Fitting an antibody to a strand of a bacterial ABC transporter protein

A hydrophobic β-strand poses a double problem: its side chains need nonpolar cover, while its backbone and polar neighbours need hydrogen-bond partners. Here the strand belongs to the ATP-binding protein of a bacterial ABC transport system, and the binder is an antibody Fv. Nothing below is measured; every structure and effect is a prediction.

Target: MARALVKAPQIILADEPTAALDHNTSIEVLRVIEKIVKKGATMIMVTHNEEIARMADRIVRIKDGVVFSIKENEHPSLADELEW

Starting Fv: VH: QVQLPESGPRLVKPSETLSLTCSVSGESITNRYYAWTWIRQHPGKGLEWIGNIFSIGFTVYSPSLKTRLTISIDTSKNQFYLRLNSATAADTAVYYCARMVFVRAGVLGILTAMDVWGQGTTVTVSS VL: DIVMTQSPLSLPVTPGEPASISCRSSQSLVNFFDNNMLDWYLQKPGQSPQLLIYLASKRDSGVPDRFSGSGSGTYFTLKISRVEAEDVGVYYCMQSLQMPPTFGQGTKVEIK

Predicted complex (target, then binder):
């Protein structure tokens, strides 16, 4: 039910969105991503930063082109809570 | 050149499962900038989106079909599939697979634009 | 669901003349990034649909420049500056702002 009440009409990709950014700029980008998700978008993020992965509702790990694990995250972290 | 031929039985009996395959050539199905899409067109009517699948296994389904619908992907065969259970005459249509693209909007990509389509396959649901 | 309404539904044309097709949405198609989430497709007789315009105004690669898209919010237009015989078929608009993506009813363009 909850997903039906959230407008998630758009599927948005964030491909390594903090690559080559300093820490403060990276936090600002992640805050923008938080806002977009709060407005109901579905965000697919590609990252190899394990700390940023803590923000996701679902973490999919890929090895050799194949999904090898899926973890649901009950308490996604906010951008300001990350330790990196 | 990217091609998306559809294949599968052209005649399906009522209550049986409609099953189709889309074979992707000229491009890897694992490309993160694409989503793999099923669309159908009923006789004499317009286009209806059925659903998407991403290489990571994430699916999005049409709400009207969701309870009967499964879309799956096999990256080793570079194929994705449509299964629609409990077929009725209302499922008679031309079925297309298509590629949707994440179009750049700043640092983010927005899923839209079906820029490559298969040639379509007609499926008839009839006794 | 967002309802997409096309006008006209049938458009007879003479080659060399301009043609214009409109598409109206039941709500604004502007997303968070200020993009208009509207595509135009052409389905030529006996063929699968092909993309012409995305994000309301951007031509897909290989689409002739006689095709142009415009509009914003709830009202959009596809124009063909000089119709050619190969342009016959059914034109569809589609919104991708909300799930499910929805198409207009189609506009049949044919030589009169």
């Amino acid at each position: 039910m909850a997903r039906a009440l959230v407008k998630a009409p758009q599927i948005i990709l964030a491909d390594e969105p903090t690559a080559a950014l300093d820490h403060n700029t990276s936090i600002e980008v992640l805050r923008v991503i938080e806002k977009i998700v709060k407005k109901g978008a579905t965000m697919i993020m590609v990252t190899h930063n394990e700390e940023i992965a803590r923000m996701a509702d679902r973490i999919v790990r890929i090895k050799d082109g194949v999904v090898f694990s899926i973890k649901e995250n009950e308490h996604p972290s906010l951008a300001d809570e990350l330790e990196w | 050149q990217v091609q998306l031929p559809e294949s599968g039985p052209r005649l399906v009996k009522p209550s049986e499962t409609l099953s189709l395959t889309c074979s992707v050539s000229g491009e890897s199905i694992t490309n993160r900038y694409y989503a793999w899409t099923w669309i159908r067109q009923h006789p004499g009517k317009g286009l209806e989106w059925i659903g998407n699948i991403f290489s990571i296994g994430f699916t999005v389904y049409s709400p009207s079909l969701k309870t009967r619908l499964t879309i799956s992907i096999d990256t080793s065969k570079n194929q994705f599939y449509l299964r629609l259970n409990s077929a009725t005459a209302a499922d008679t249509a031309v079925y297309y697979c298509a590629r949707m693209v994440f179009v750049r909007a700043g640092v983010l990509g927005i899923l839209t634009a079906m820029d490559v389509w298969g040639q379509g396959t007609t499926v008839t649901v009839s006794s | 669901d967002i309802v997409m309404t096309q006008s006209p539904l049938s458009l007879p044309v003479t080659p060399g003349e301009p043609a214009s097709i409109s598409c109206r949405s039941s709500q604004s198609l502007v997303n968070f990034f200020d993009n208009n989430m509207l595509d135009w497709y052409l389905q030529k007789p006996g063929q699968s649909p092909q993309l012409l315009i995305y994000l309301a105004s951007k031509r897909d690669s290989g689409v002739p420049d006689r095709f142009s898209g415009s509009g914003s919010g709830t009202y959009f237009t596809l124009k063909i500056s000089r119709v050619e015989a190969e342009d016959v078929g059914v034109y569809y608009c589609m919104q991708s702002l909300q799930m499910p993506p929805t198409f207009g009813q189609g506009t049949k363009v044919e030589i009169k």

Numbering is sequential along each chain. Initially, heavy-chain Gly109 and Leu111 in CDR-H3 pair their backbones with target Leu13 and Ile11. Heavy-chain Arg32 and Tyr33 hold target Asp15, while light-chain CDR-L1 reaches Gln10 and the helix carrying Ile36. Each mutant is made from, and compared with, the best design so far.

The first mutant combines heavy-chain Ile56Asp in CDR-H2 with light-chain Leu97Tyr in CDR-L3. Ile56 grazes target Ile44, Val60, Ile62 and Val67, and Leu97 brushes target Pro9 and Gln10. Together the substitutions are predicted to impair binding. Both new side chains remain marginal contacts. A carboxylate beside a hydrophobic patch is a plausible cost, though the pairing leaves that unproven.

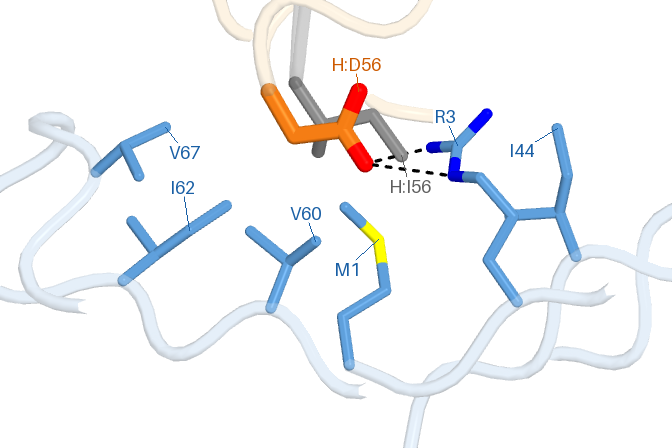
Heavy-chain Ile56Asp near target Ile44, Val60, Ile62 and Val67, with the old side chain gray, the new one orange and target residues blue. Dashes in these pictures mark polar contacts in a single prediction; only those that persist from model to model count as bonds in the text.

Next come heavy-chain Phe58Leu and Phe102Tyr. Phe58 in CDR-H2 rests on target Thr42, and Phe102 in CDR-H3 covers Ile11, Ile12 and Leu13. This variant is expected to bind worse. Leu58 settles on target Ile44 instead, and Tyr102 gives up Ile11, perhaps because its hydroxyl suits these nonpolar surroundings poorly. Either change could be responsible.

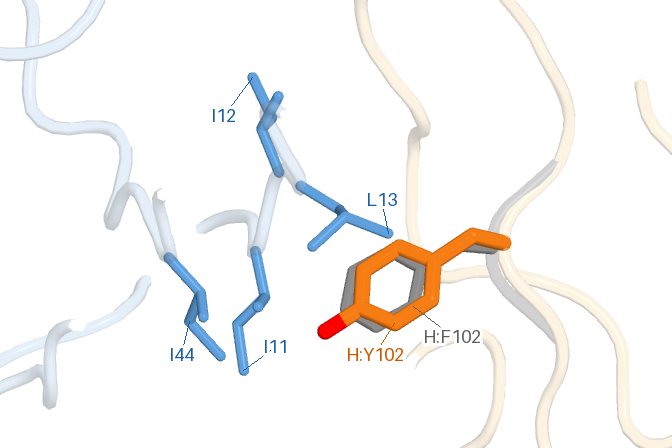
Heavy-chain Phe102Tyr with target Ile11, Ile12, Leu13 and Ile44.

Light-chain Leu97Ser alone shrinks the side chain that skims target Pro9 and Gln10. The modelled grip is about as tight. Serine keeps only a faint touch on Gln10, so the leucine probably contributes little.

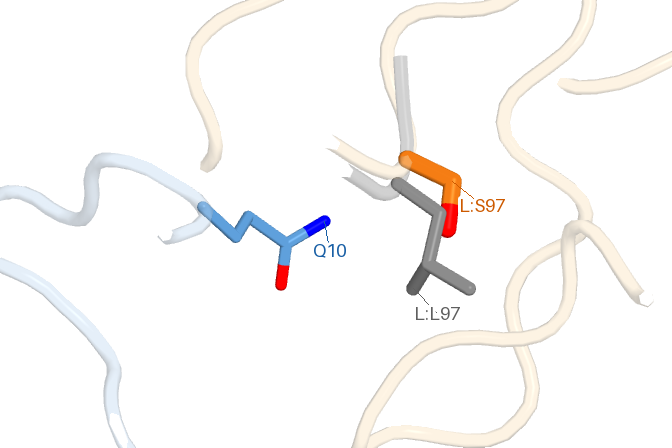
Light-chain Leu97Ser beside target Gln10.

Heavy-chain Phe102Trp enlarges the ring over target Ile11 to Leu13, while light-chain Gln98Tyr replaces a CDR-L3 residue just within reach of target Lys7. The pair weakens predicted binding. Trp102 meets Leu13 and Ile44 but leaves both strand isoleucines, heavy-chain Arg32 loses its packing against Asp15, and Tyr98 stays peripheral. The indole may be too bulky to sit as phenylalanine does.

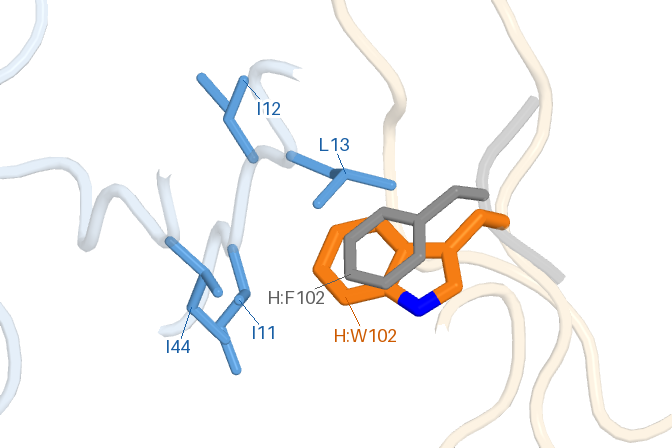
Heavy-chain Phe102Trp with target Ile11, Ile12, Leu13 and Ile44.

Light-chain Asn31Trp replaces a CDR-L1 residue that lies against target Gln10 and hydrogen-bonds to it; Leu97Tyr accompanies it at the rim of the same chain. The variant is computed to bind about as well. Trp31 covers Gln10 and Ile12, and Tyr97 makes a backbone hydrogen bond to Gln10, but light-chain Phe32 loses target Lys39 and Phe33 loses Ile12 and Ile36. Gains and losses appear to cancel.

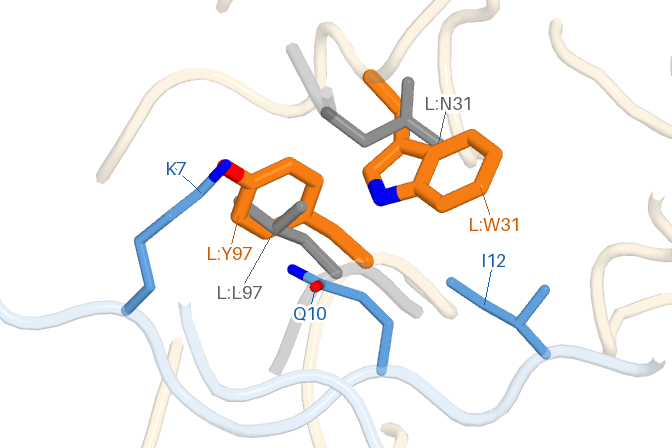
Light-chain Asn31Trp and Leu97Tyr with target Lys7, Gln10 and Ile12.

Heavy-chain Phe102Ile and light-chain Asn31Thr put branched side chains in place of the ring on target Ile11 to Leu13 and the amide on Gln10. This form is predicted to grip far less tightly. No reliable bound arrangement emerges, so there are no contacts to explain the loss or divide the blame.

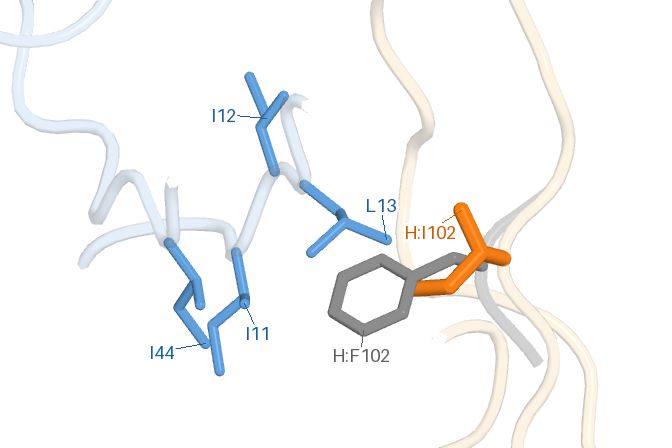
Heavy-chain Phe102Ile with target Ile11, Ile12, Leu13 and Ile44.

Heavy-chain Phe102Thr swaps the same ring for a small polar group, alongside light-chain Leu97Lys at the fringe near target Pro9 and Gln10. The combination greatly impairs modelled binding. Thr102 retains only Leu13, and Lys97 scarcely reaches Gln10. New packing by other heavy-chain residues on target Ile33, Ile44 and Ile62 does not compensate. Lost cover for the strand is the likeliest cause, though the lysine may contribute.

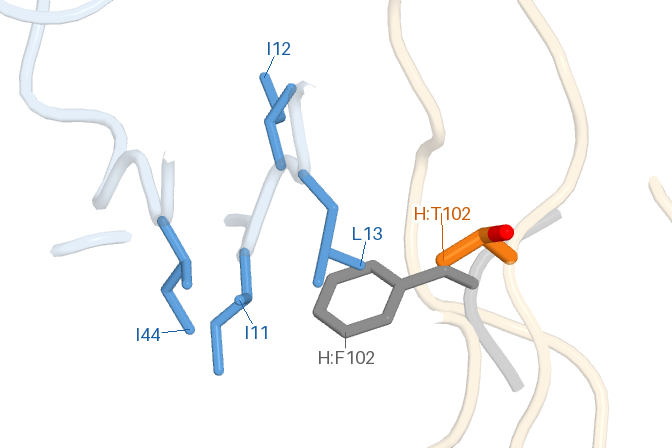
Heavy-chain Phe102Thr with target Ile11, Ile12, Leu13 and Ile44.

In the light chain, Phe33Asp removes a CDR-L1 ring from target Ile12 and Ile36, and Gln98Met alters the glancing contact with Lys7. Predicted binding is about the same. Asp33 finds no stable partner and Met98 only grazes target Ala8. However, light-chain Phe32 takes up Ile12 while leaving Lys39, which may cushion the loss.

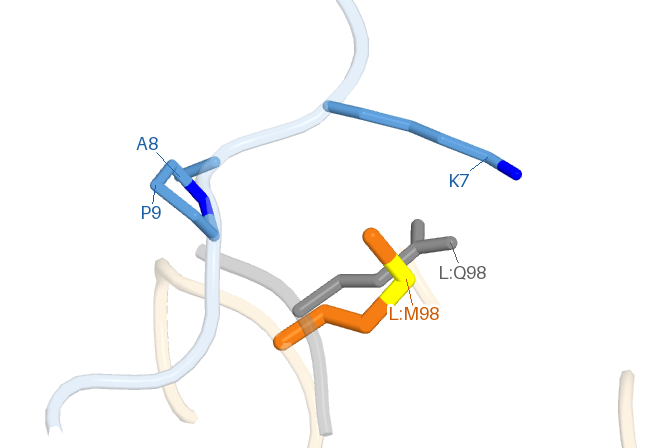
Light-chain Gln98Met near target Lys7, Ala8 and Pro9.

Heavy-chain Phe102Met alone puts a flexible hydrophobic chain where the ring spans target Ile11, Ile12 and Leu13. The variant is predicted to bind worse. Methionine holds only Leu13, and packing gained elsewhere fails to make up for it. With the position now isolated, greasiness seems insufficient: phenylalanine's shape probably matters, since no replacement is seen to cover the whole stretch.

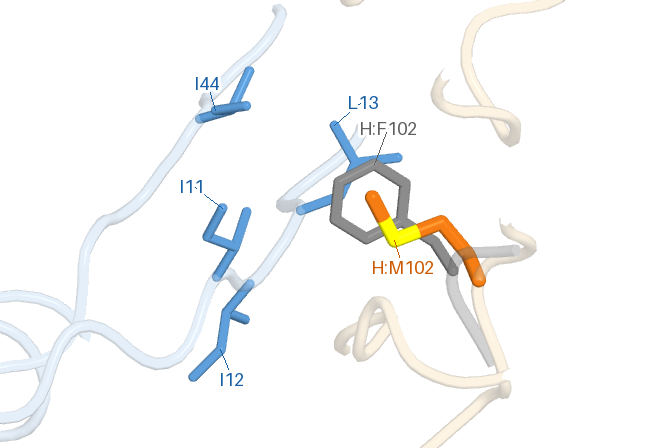
Heavy-chain Phe102Met with target Ile11, Ile12, Leu13 and Ile44.

Heavy-chain Val60Ile in CDR-H2 and light-chain Ser96Asp in CDR-L3 change residues that lightly touch target Ile11 and Gln10, respectively. The computed grip is essentially unchanged. Ile60 now sits properly against Ile11, heavy-chain Leu108 reaches target Ile33, and Asp96 remains marginal. Extra contact evidently need not bring a net gain.

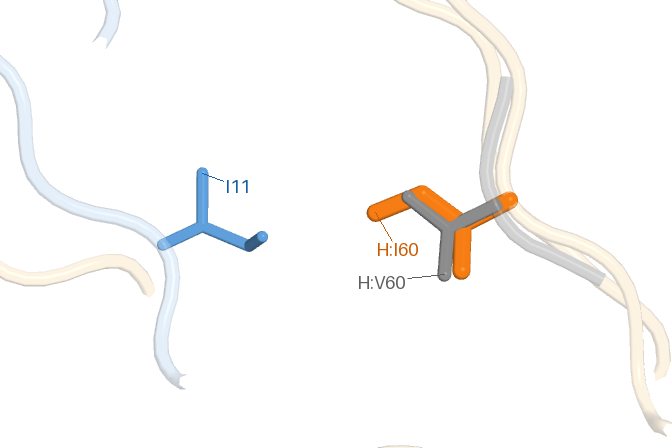
Heavy-chain Val60Ile beside target Ile11.

Light-chain Asn31Asp turns the amide that hydrogen-bonds to target Gln10 into a carboxylate. It improves predicted binding, and this mutant becomes the best design so far. Asp31 keeps the same bond and packing, and light-chain Gln98 now rests on target Ala8. A charged acceptor may hold the glutamine more firmly, but the contacts alone do not explain the gain.

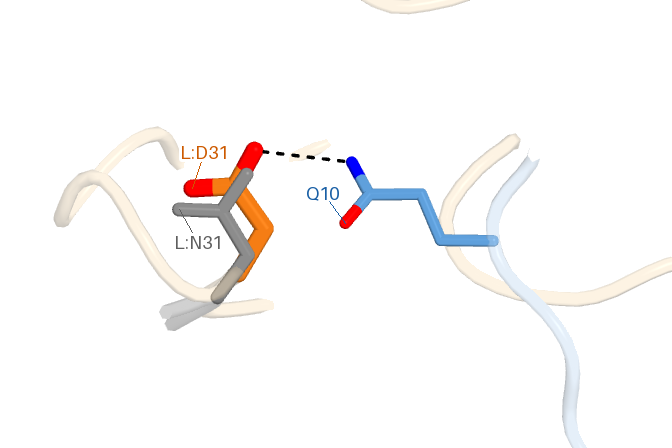
Light-chain Asn31Asp beside target Gln10.

On that background, heavy-chain Gly109Val adds a side chain where the backbone pairs with target Leu13, and light-chain Leu97Ile reshapes the slight contact with Pro9 and Gln10. The variant is expected to bind worse. Yet Val109 keeps the pairing and packs against Leu13, Ile97 changes little, and light-chain Met99 gains a backbone bond to target Ala8. Branching so near the backbone might strain CDR-H3, but the contacts show no cause.

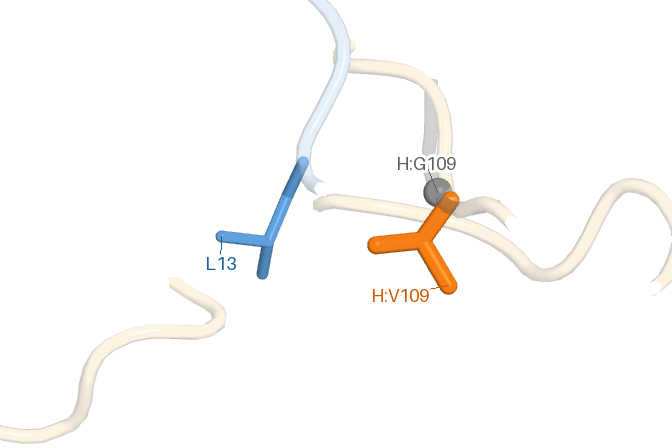
Heavy-chain Gly109Val beside target Leu13.

Heavy-chain Gly109Phe changes the same backbone partner of target Leu13, this time with light-chain Gln98Glu at the residue resting on target Ala8. This form grips more tightly in the model, and both substitutions are carried forward. Phe109 preserves the backbone bond and lays its ring over Leu13 and Asp15. Glu98 lies against target Lys7 and Pro9, forming a salt bridge with the lysine. Added cover and charge pairing could both help.

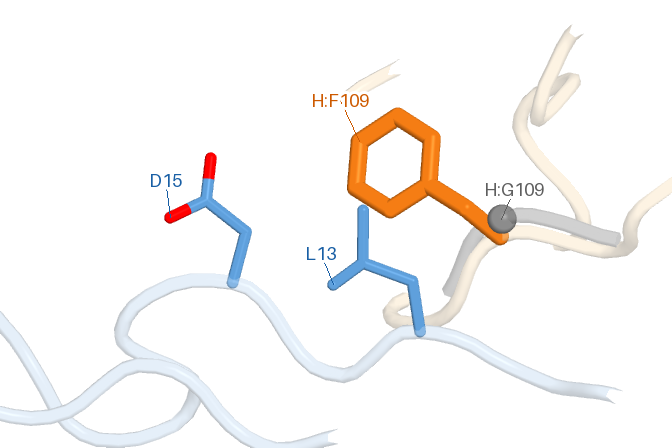
Heavy-chain Gly109Phe with target Leu13 and Asp15.

Heavy-chain Phe109Leu replaces that ring over target Leu13 and Asp15, and light-chain Phe32Met replaces the one on target Ile36 and Lys39. They have little effect on predicted binding and are not kept. Leu109 holds Leu13 and the backbone bond, and Met32 holds Ile36. The lost contacts with Asp15 and Lys39 seem dispensable here, suggesting that neither position must be aromatic.

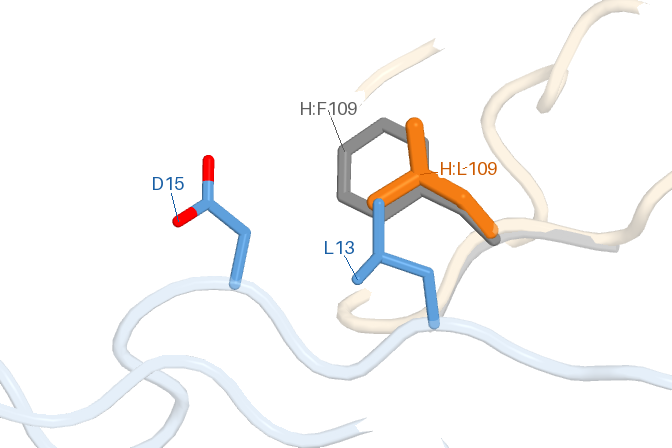
Heavy-chain Phe109Leu with target Leu13 and Asp15.

Light-chain Phe32Ile also changes the ring on target Ile36 and Lys39, together with light-chain Pro100Tyr at a CDR-L3 position without steady contact. The variant is predicted to bind better, and both substitutions stay. Ile32 keeps only Ile36 and Tyr100 still has no lasting partner, but light-chain Met99 gains a backbone hydrogen bond to target Pro9. Replacing the proline may let the loop settle differently, although neither substitution is isolated.

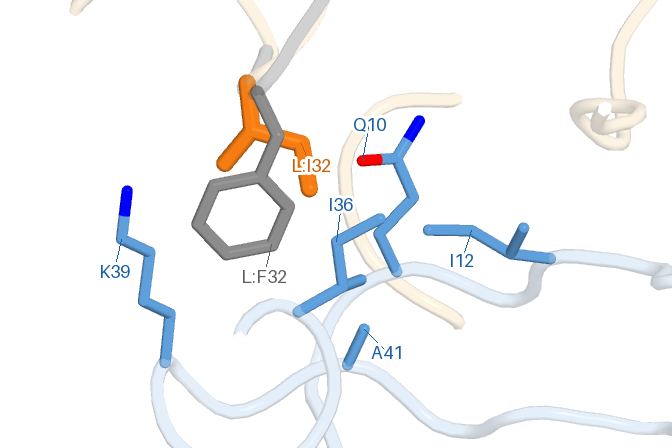
Light-chain Phe32Ile with target Gln10, Ile12, Ile36 and Lys39.

That mutant is the best overall, with a confidently modelled interface and far better predicted binding than the start. It carries heavy-chain Gly109Phe and light-chain Asn31Asp, Phe32Ile, Gln98Glu and Pro100Tyr.

Final Fv: VH: QVQLPESGPRLVKPSETLSLTCSVSGESITNRYYAWTWIRQHPGKGLEWIGNIFSIGFTVYSPSLKTRLTISIDTSKNQFYLRLNSATAADTAVYYCARMVFVRAGVLFILTAMDVWGQGTTVTVSS VL: DIVMTQSPLSLPVTPGEPASISCRSSQSLVDIFDNNMLDWYLQKPGQSPQLLIYLASKRDSGVPDRFSGSGSGTYFTLKISRVEAEDVGVYYCMQSLEMYPTFGQGTKVEIK

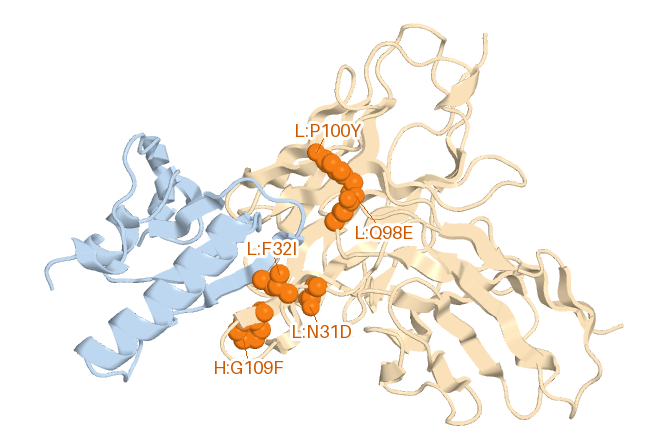
The final complex, with the target pale blue, the binder pale orange and side chains that differ from the start as orange spheres.

The predictions favor a binder that pairs its backbone with the target strand at Ile11 and Leu13, through heavy-chain positions 111 and 109, and then covers the strand's side chains. Heavy-chain 102 wants phenylalanine, supported by heavy-chain Phe54 on target Ile11 and Ile44 and by Leu108 on Ile12, Ala14 and Ile33. Heavy-chain 109 accommodates phenylalanine or leucine, and light-chain 32 suits a hydrophobe such as isoleucine against target Ile36.

At the polar ends, the models favor light-chain Asp31 for target Gln10 and retain heavy-chain Arg32 and Tyr33 for Asp15. Light-chain Glu98 is a less certain asset, since its salt bridge to Lys7 is not evident in the final model, and light-chain 97 seems to offer little. Above all, the predictions argue against replacing heavy-chain Phe102. More tentatively, since each came with another substitution, they discourage aspartate at heavy-chain 56 and valine at heavy-chain 109.